# Minibinder edits against a Weissella glyoxalase

Asn108 stands out in this site on a glyoxalase from Weissella: it is a polar side chain on a stretch of sheet otherwise rich in greasy residues such as Met75, Val99, Met101 and Val106. The binder facing it is a 77-residue minibinder.

Target sequence: MNNDVEVMLYVTDVDREAKFWQSVGFVERDRQDMGTTEMVQMAPSEDGAFAFNIFDLTFIKENSPEVADNVPSVMLHSDDIETLYEKMQSLGIETGELVEMGLQKVFNFANPDGLYFGVSGI

Starting binder: PKFEIKEKYVEFEFEGETVSVLLQKGGFFVLRLPIGAEEGESAYYLPMSQASRYMSPEMAEAVKEALEILEELEKQQ

Predicted complex (target, then binder):
């Protein structure tokens, strides 16, 4: 296996989710027609090892029900976590408090569907 | 283990490490740093439903106790 990682994210509104990630600095790498819906790939940069593949949850329940209840648990990393925290606050994103613990700072935040993601950084 | 209550998290020593536990809505953080170390900290973010699945049984019990302390402190606000 190489370093590339793609994480499936099942959401109630694909365009809303893609715009959410774009607002916090992710970019759209790809978009695929699934018929009645689309899949959108969002990543921290144009090139890199990580991406979210964002699917419509109703589509997944209908076509791949065995995975529809899968919810990723993800921790992201930031090289300037204070700036990221302030940006998310200014956008009205639901976050926990930014807390210094040991050698790092951490907070979590929610996407539009209420799924929580962790962030650690300097 | 003996728990030290910080302003936003709890700390305890376990098997030669300082373990720090922070509870937030939707999940919790566990940070581990060898005692006396200035680098090499491990950090994990976990959903509440997974607290006991990814650690040794003894570590998982200590983290559960830490989370119970944090939940109780939130009720006192």
């Amino acid at each position: 296996m190489n370093n590339d990682v793609e994480v499936m994210l099942y959401v109630t509104d694909v365009d809303r989710e893609a715009k959410f990630w774009q607002s916090v600095g992710f970019v759209e790498r790809d978009r695929q027609d699934m018929g009645t819906t689309e899949m959108v790939q969002m990543a921290p940069s144009e090139d890199g090892a990580f991406a979210f593949n964002i699917f419509d949850l109703t589509f997944i329940k209908e076509n791949s029900p065995e995975v529809a209840d899968n919810v990723p648990s993800v921790m992201l990393h930031s090289d300037d976590i204070e700036t990221l925290y302030e940006k998310m606050q200014s956008l009205g994103i639901e976050t926990g408090e930014l807390v210094e613990m040991g050698l790092q700072k951490v907070f979590n935040f929610a996407n539009p569907d209420g799924l929580y993601f962790g962030v650690s950084g300097i | 283990p003996k728990f030290e209550i910080k302003e936003k998290y709890v700390e305890f020593e376990f098997e030669g490490e300082t373990v720090s536990v922070l509870l937030q809505k939707g999940g919790f953080f566990v940070l581990r740093l060898p005692i006396g170390a200035e680098e090499g900290e491990s950090a994990y973010y976990l959903p509440m439903s997974q607290a006991s699945r990814y650690m040794s049984p003894e570590m998982a019990e200590a983290v559960k106790e830490a989370l119970e302390i944090l939940e109780e402190l939130e009720k006192q606000q």

Every structure here is computed, and so is every verdict on binding; nothing is measured. Each mutant is built on the best design so far, called the reference, and compared with it. Residues numbered 71 or higher below are the target's, and the rest are the binder's.

At the start, the binder's Phe29 and Tyr45 cover the area around Met75, Asn108 and Gly118, with Tyr45 hydrogen-bonded to Asn108. Leu22 lies against Val99 and Met101, and Gln24 bonds to the backbone of Glu97. Lys8 and Lys25 form salt bridges with the target's Glu97 and Glu94, respectively.

## Strand 4 and its surroundings

Engineered into the starting design, Leu46 to Ile leaves predicted binding about the same. This loop leucine only grazes the target's Ser73, and isoleucine makes no lasting contact, so there seems little to gain or lose in this pose. Phe29 picks up Met101 as Tyr9 lets go of it. The reference is unchanged.

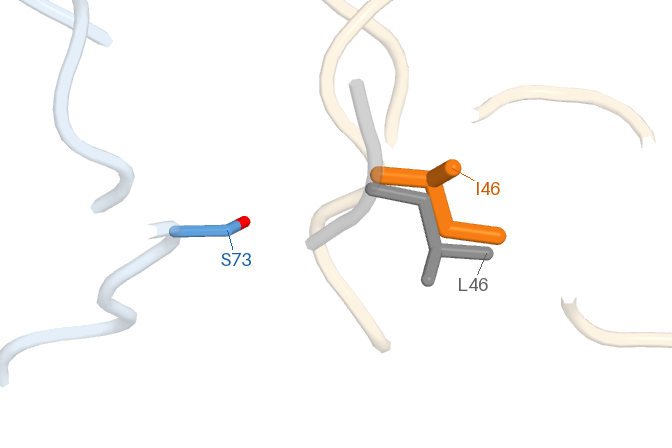
Leu46 to Ile beside the target's Ser73, with the old side chain in gray, the new one in orange and target residues in blue. Throughout, dashed lines are the polar contacts of just the one model drawn; the text counts only contacts that most of the models share.

The mutant combining Leu31 to Glu, Ser42 to Ile and Tyr45 to Phe is predicted to bind more tightly than the reference. On strand 3, Glu31 keeps leucine's contact with Met101. On strand 4, Ile42 reaches Met75, Gln104 and Val106, where serine had no stable partner. The pose shifts: Phe45 merely brushes Ser73, while its neighbor Tyr44 takes over the contact with Met75 and the hydrogen bond to Asn108. Met101 again trades Tyr9 for Phe29. Extra hydrophobic burial is a plausible cause, though this mutant cannot separate the edits. All three are carried forward.

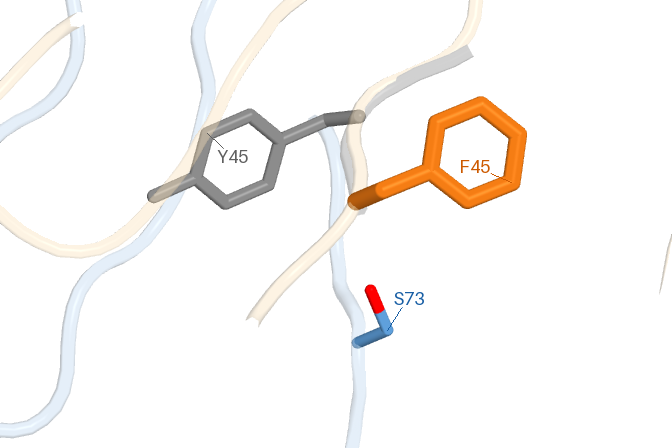
Tyr45 to Phe near the target's Ser73, with the old binder laid onto the new pose.

Modelled engagement of the target strengthens with Pro47 to Asn, Ser49 to Ala and Pro57 to Lys together. These positions, in a loop, helix 1 and helix 2, make no lasting target contact before or after. Nearby, however, the binder's Gln50 gains a hydrogen bond to the backbone of Val71. Replacing prolines may let this region settle differently, but no single edit can be credited. This mutant becomes the reference.

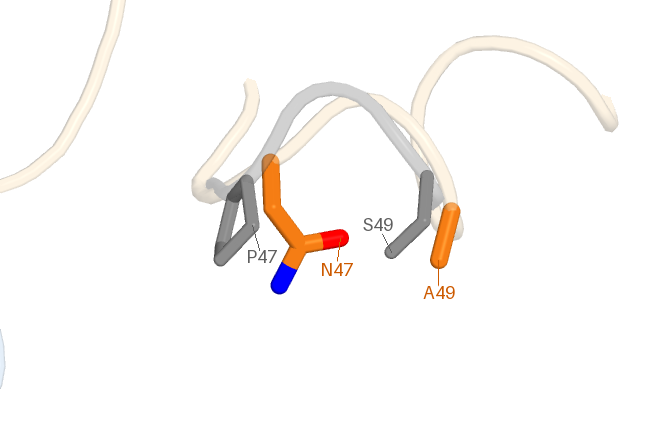
Pro47 to Asn and Ser49 to Ala, with no target residue close enough to draw.

## The sheet around Asn108 and its flanking loops

For predicted binding, Gln24 to Val is harmful. From strand 2, glutamine lies against Gly96 and Asn108 and hydrogen-bonds to the backbones of Glu97 and Asn108. Valine retains only a nonpolar contact with Asn108, and the binder's Glu39 also loses Leu103. A short hydrocarbon side chain cannot satisfy backbone polar groups, which likely explains the drop. Gln24 stays.

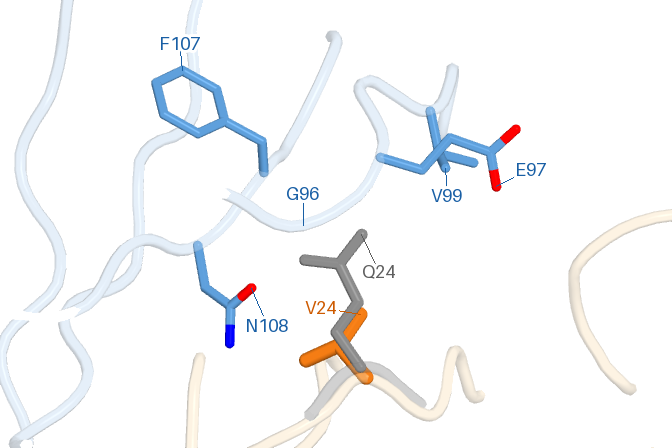
Gln24 to Val among the target's Gly96, Glu97, Val99, Phe107 and Asn108.

The computed binding outlook for Gly27 to Tyr is strongly negative. Glycine, on strand 3, just skims Asn108, and with tyrosine the complex cannot be modelled reliably. The ring may have no room, or the backbone may need a shape that glycine adopts most easily. The edit is dropped.

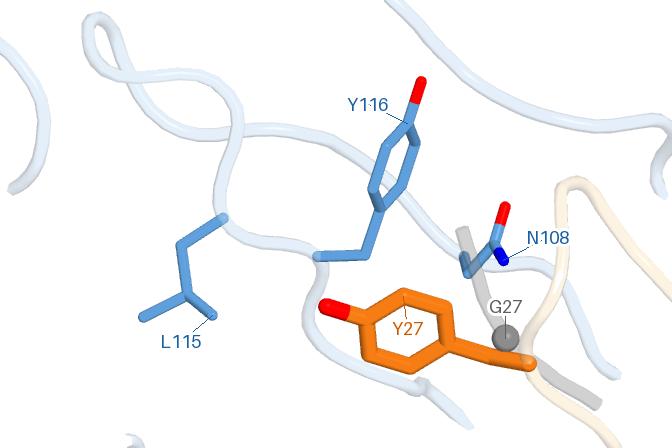
Gly27 to Tyr near the target's Asn108, Leu115 and Tyr116.

Introduced into the reference, Phe29 to Leu greatly loosens predicted binding. The phenylalanine on strand 3 spans the target's Met75, Met101, Val106, Phe107, Asn108 and Gly118, whereas the leucine mutant has no dependable placement. Being hydrophobic is apparently not enough: a broad, flat ring probably covers this surface in a way leucine cannot. Phe29 remains.

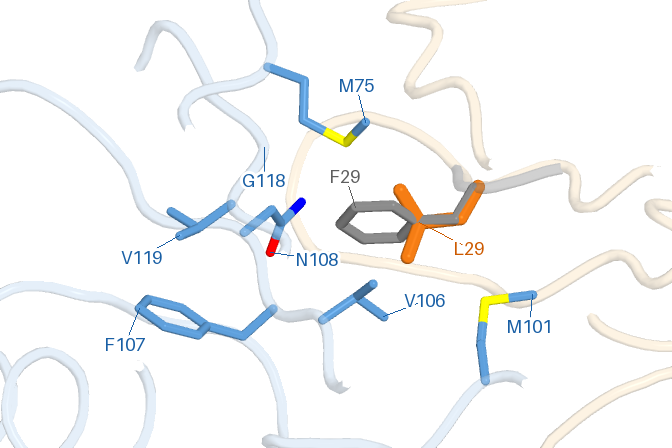
Phe29 to Leu, laid onto the earlier pose, facing target residues including Met75, Val106, Asn108 and Gly118.

The Glu38 to Val mutant is expected to bind on par with the reference. Both side chains sit in a loop at the fringe of the target's Leu103, so a greasier residue seems to find little to bury. Leu46 loses contact with Tyr116 at no evident cost. The reference keeps Glu38.

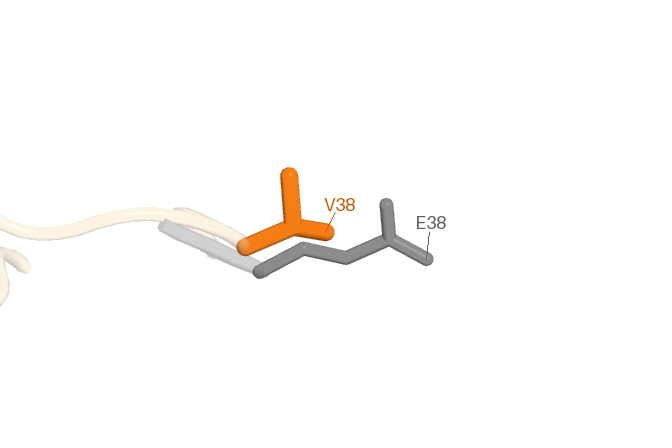
Glu38 to Val, with no target residue near enough to be drawn.

With Gly27 to Glu, Glu38 to Ala and Ile42 to Leu, predicted engagement falls sharply. No trustworthy complex emerges to compare with the old contacts: Gly27 close to Asn108, Glu38 close to Leu103, and Ile42 against Met75, Gln104 and Val106. Given the tyrosine result, losing Gly27 is a reasonable suspect, but leucine's different branching at 42 could also matter. None of the edits is kept.

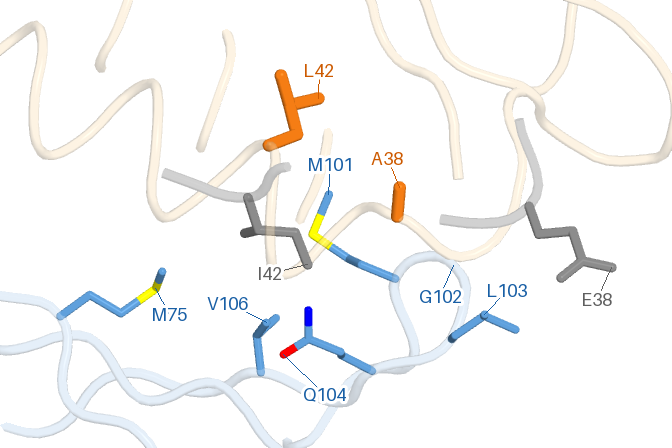
Ile42 to Leu and Glu38 to Ala, laid onto the earlier pose, with target residues including Met75, Leu103, Gln104 and Val106.

For modelled binding, the combination of Ser20 to Tyr, Lys25 to Ile and Tyr44 to Trp is very harmful, and the binder's position becomes uncertain. Ser20, on strand 2, only borders Met101, but the other two are well connected. Lys25 pairs with Glu94, rests on Tyr116 and bonds to Asn108 through its backbone. Tyr44 bonds to Asn108 and covers Met75 and Tyr116 through Gly118. Isoleucine has no charge, and tryptophan is bulkier and lacks the hydroxyl; either could contribute, as could added bulk at 20. The set is discarded.

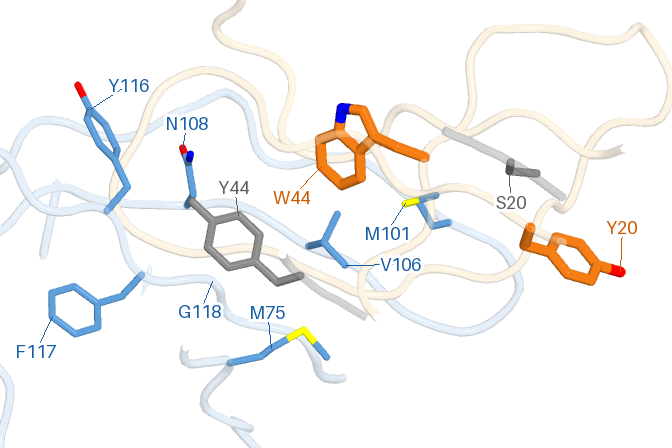
Tyr44 to Trp and Ser20 to Tyr, laid onto the earlier pose, near target residues including Met75, Met101, Asn108 and Tyr116.

## Strand 3, strand 4 and the Gly26 loop

The predicted outlook for Leu33 to Lys is positive. Neither side chain at this strand 3 position holds a contact with the target, and nothing changes elsewhere at the interface, so contacts do not explain the gain. Lys33 joins the reference.

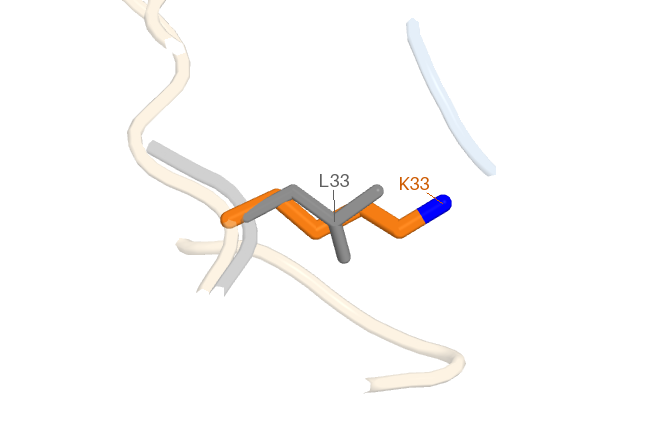
Leu33 to Lys, with no target residue within drawing range.

Built into that reference, Tyr44 to Ala greatly weakens predicted binding. Alanine preserves the backbone hydrogen bond to Ser73 and still touches Met75. It gives up Asn108, hydrogen bond included, along with Tyr116, Phe117 and Gly118. Leu46 also leaves Leu115, and Gln50 switches its bond from Val71 to Ser73. Tyrosine likely suits this mixed surface because it supplies both a ring and a polar tip. Tyr44 is retained.

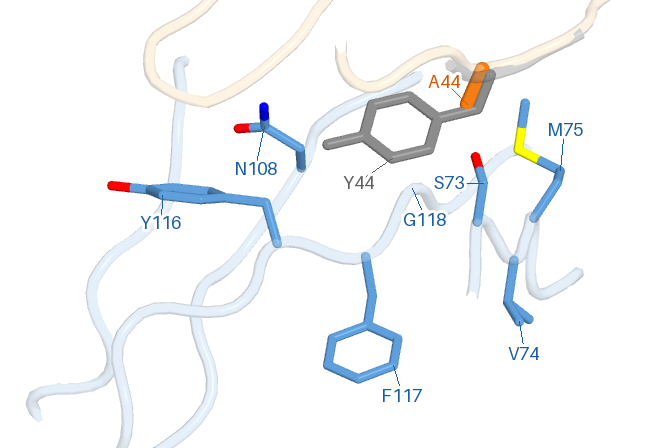
Tyr44 to Ala facing target residues including Ser73, Met75, Asn108, Tyr116 and Gly118.

The Gly26 to Ile mutant is computed to bind far more loosely than the reference. This loop glycine sits just off Asn108 and Tyr116, and isoleucine yields no credible docking arrangement. As at position 27, sparse contact may conceal a tight space or a backbone turn that needs glycine. Gly26 stays.

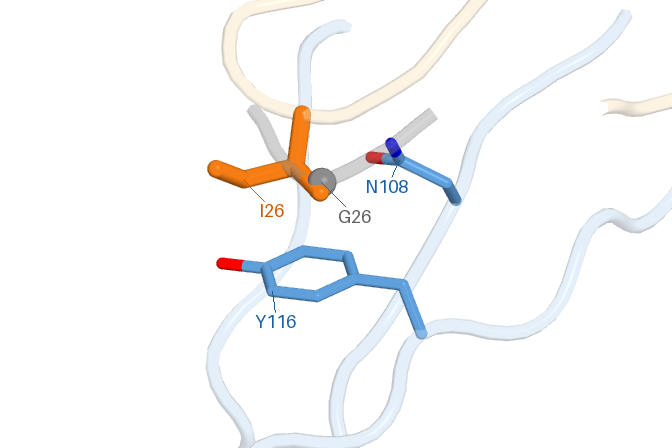
Gly26 to Ile beside the target's Asn108 and Tyr116.

## Side chains along the Val99 and Met75 strands

Predicted engagement wanes with Gln24 to Asn. Asparagine has the same amide on a chain one carbon shorter, yet like valine it touches only Asn108, losing Gly96 and both hydrogen bonds to the target's backbone. Together, the two mutants suggest that this position needs reach as well as polarity. The edit is not adopted.

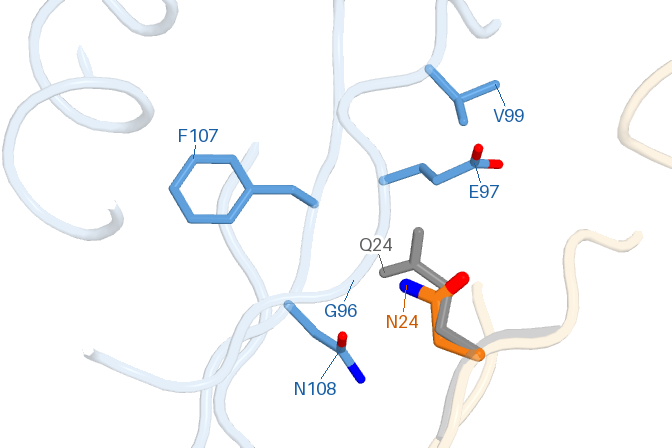
Gln24 to Asn among the target's Gly96, Glu97, Val99, Phe107 and Asn108.

Reverting Ile42 to Ser is very harmful to computed binding. Isoleucine nestles against Met75 and Val106, while serine makes only glancing contact with Met75 and Met101. Tyr9 returns to Met101 without making up the loss. This isolates one of the edits adopted earlier and indicates that, in the present design, hydrophobic bulk at 42 matters. Ile42 is kept.

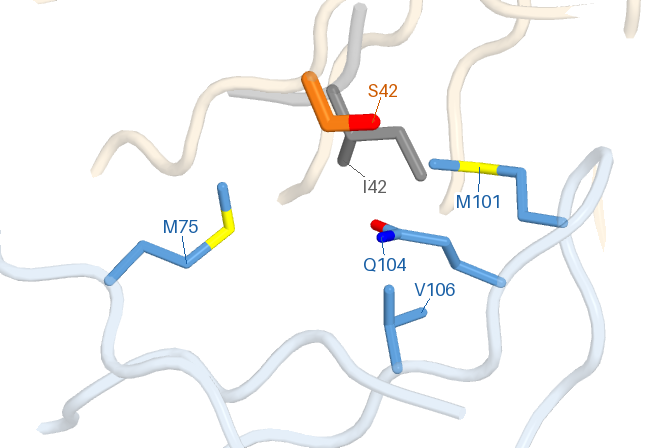
Ile42 to Ser near the target's Met75, Met101, Gln104 and Val106.

The modelled outlook for Leu22 to Val is negative. Both residues reach Val99 and Met101 from strand 2, but the shorter valine probably fills the space less well. Elsewhere, Gln24 gains Phe107, while Lys8 stops resting against Glu97 and Leu46 loses Leu115. The reference retains leucine.

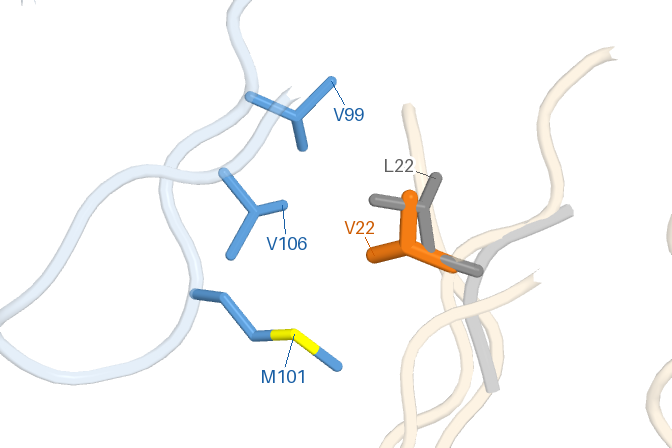
Leu22 to Val against the target's Val99, Met101 and Val106.

## The Ser73 loop and the rim of the site

Engineered into the current reference, Leu46 to Ile tightens predicted binding. Leucine now touches the target's Val71, Ser73, Leu115 and Tyr116. Isoleucine keeps all but Tyr116 and adds a backbone hydrogen bond to Ser73, as Tyr44 loses its own. Gln50 also gains bonds to the side chain and backbone of Ser73. The same edit was neutral in the starting design, so it probably helps only once this loop lies against the target. Ile46 is carried forward.

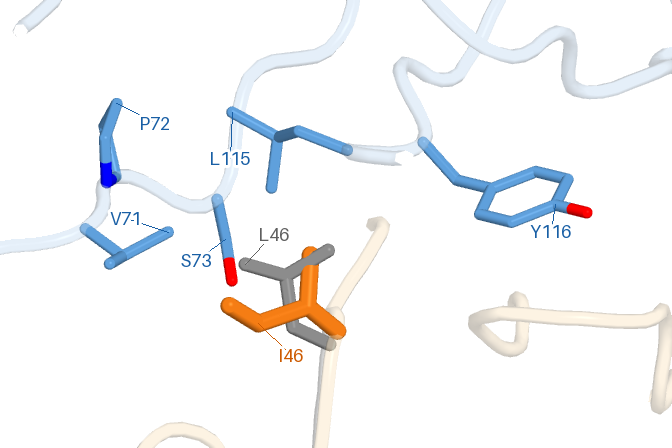
Leu46 to Ile among the target's Val71, Pro72, Ser73, Leu115 and Tyr116.

The mutant with Leu22 to Val, Gly26 to Ser and Phe45 to Gln is predicted to be far looser than the reference, and its binding mode is unresolved. Beforehand, Leu22 meets Val99 and Met101, Gly26 skirts Asn108 and Tyr116, and Phe45 brushes Ser73. Val22 was already unfavorable alone, and even a small side chain at 26 may add to the damage, although a role for Gln45 cannot be excluded. All three are left out.

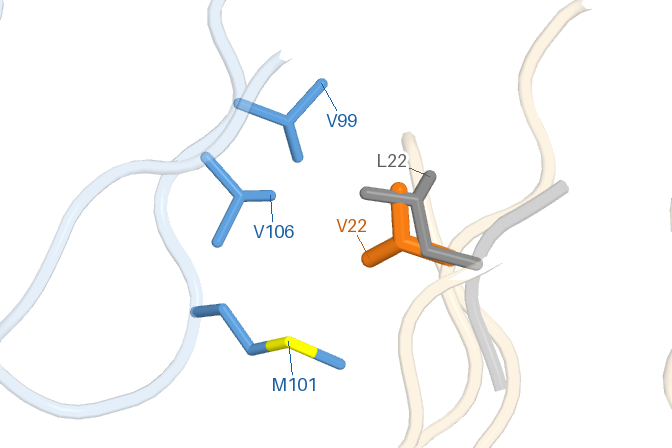
Leu22 to Val near the target's Val99, Met101 and Val106.

Computed engagement drops steeply with Lys25 to Ile, Glu39 to Gln and Ala43 to Gln. Ile25 keeps the backbone bond to Asn108 but loses the Glu94 salt bridge and the Tyr116 contact. In its loop, Gln39 keeps Leu103, adds Gly102 and bonds to the backbones of Met101, Leu103 and Gln104. On strand 4, Gln43 loses alanine's faint contact with Met75. Ile46 lets go of Ser73 and Leu115, while Tyr44 regains its backbone bond to Ser73. These losses seem to outweigh the new hydrogen bonds, though the blame cannot be apportioned. The reference stands.

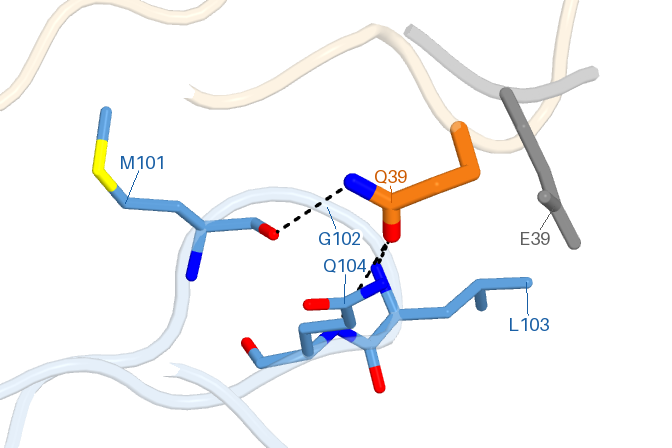
Glu39 to Gln beside the target's Met101, Gly102, Leu103 and Gln104.

## What the target wants from a binder

The best design carries Glu31, Lys33, Ile42, Phe45, Ile46, Asn47, Ala49 and Lys57. It is predicted to bind far better than the starting design, with a confidently modelled interface.

Final binder: PKFEIKEKYVEFEFEGETVSVLLQKGGFFVERKPIGAEEGEIAYFINMAQASRYMSKEMAEAVKEALEILEELEKQQ

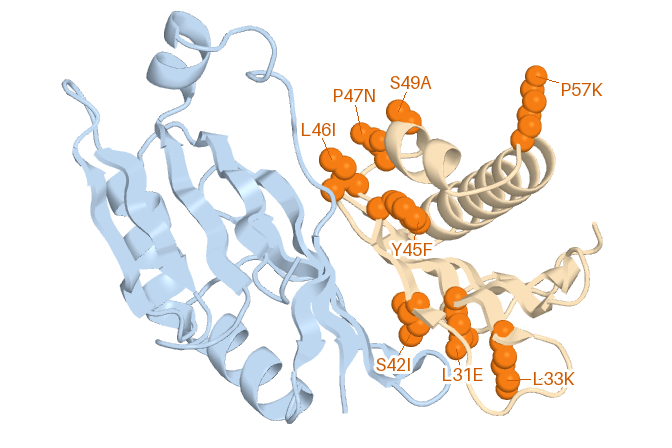
The whole final complex, with the target in pale blue, the binder in pale orange and side chains that differ from the start as orange spheres.

The predictions favor two aromatic rings over the target's Met75, Asn108 and Gly118: Phe29 for broad coverage, and Tyr44 for coverage plus a hydrogen bond to Asn108. Around them they favor substantial aliphatic side chains, with Ile42 against Met75 and Val106, Leu22 against Val99 and Met101, and, in this pose, Ile46 against Val71 and Leu115.

At the edges, the favored design uses long polar side chains. Gln24 reaches the target's backbone at Glu97 and Asn108, and Gln50 bonds to Val71 and Ser73. Lys8 and Lys25 pair with Glu97 and Glu94. Both mutants lacking Lys25 fare much worse, though each carries other edits too.

The predictions argue against shrinking the side chains at 22, 24, 29, 42 or 44, and against replacing Gly26 or Gly27, however few contacts those glycines make. They also favor rechecking a neutral edit after the pose shifts, and considering positions away from the interface, such as 33.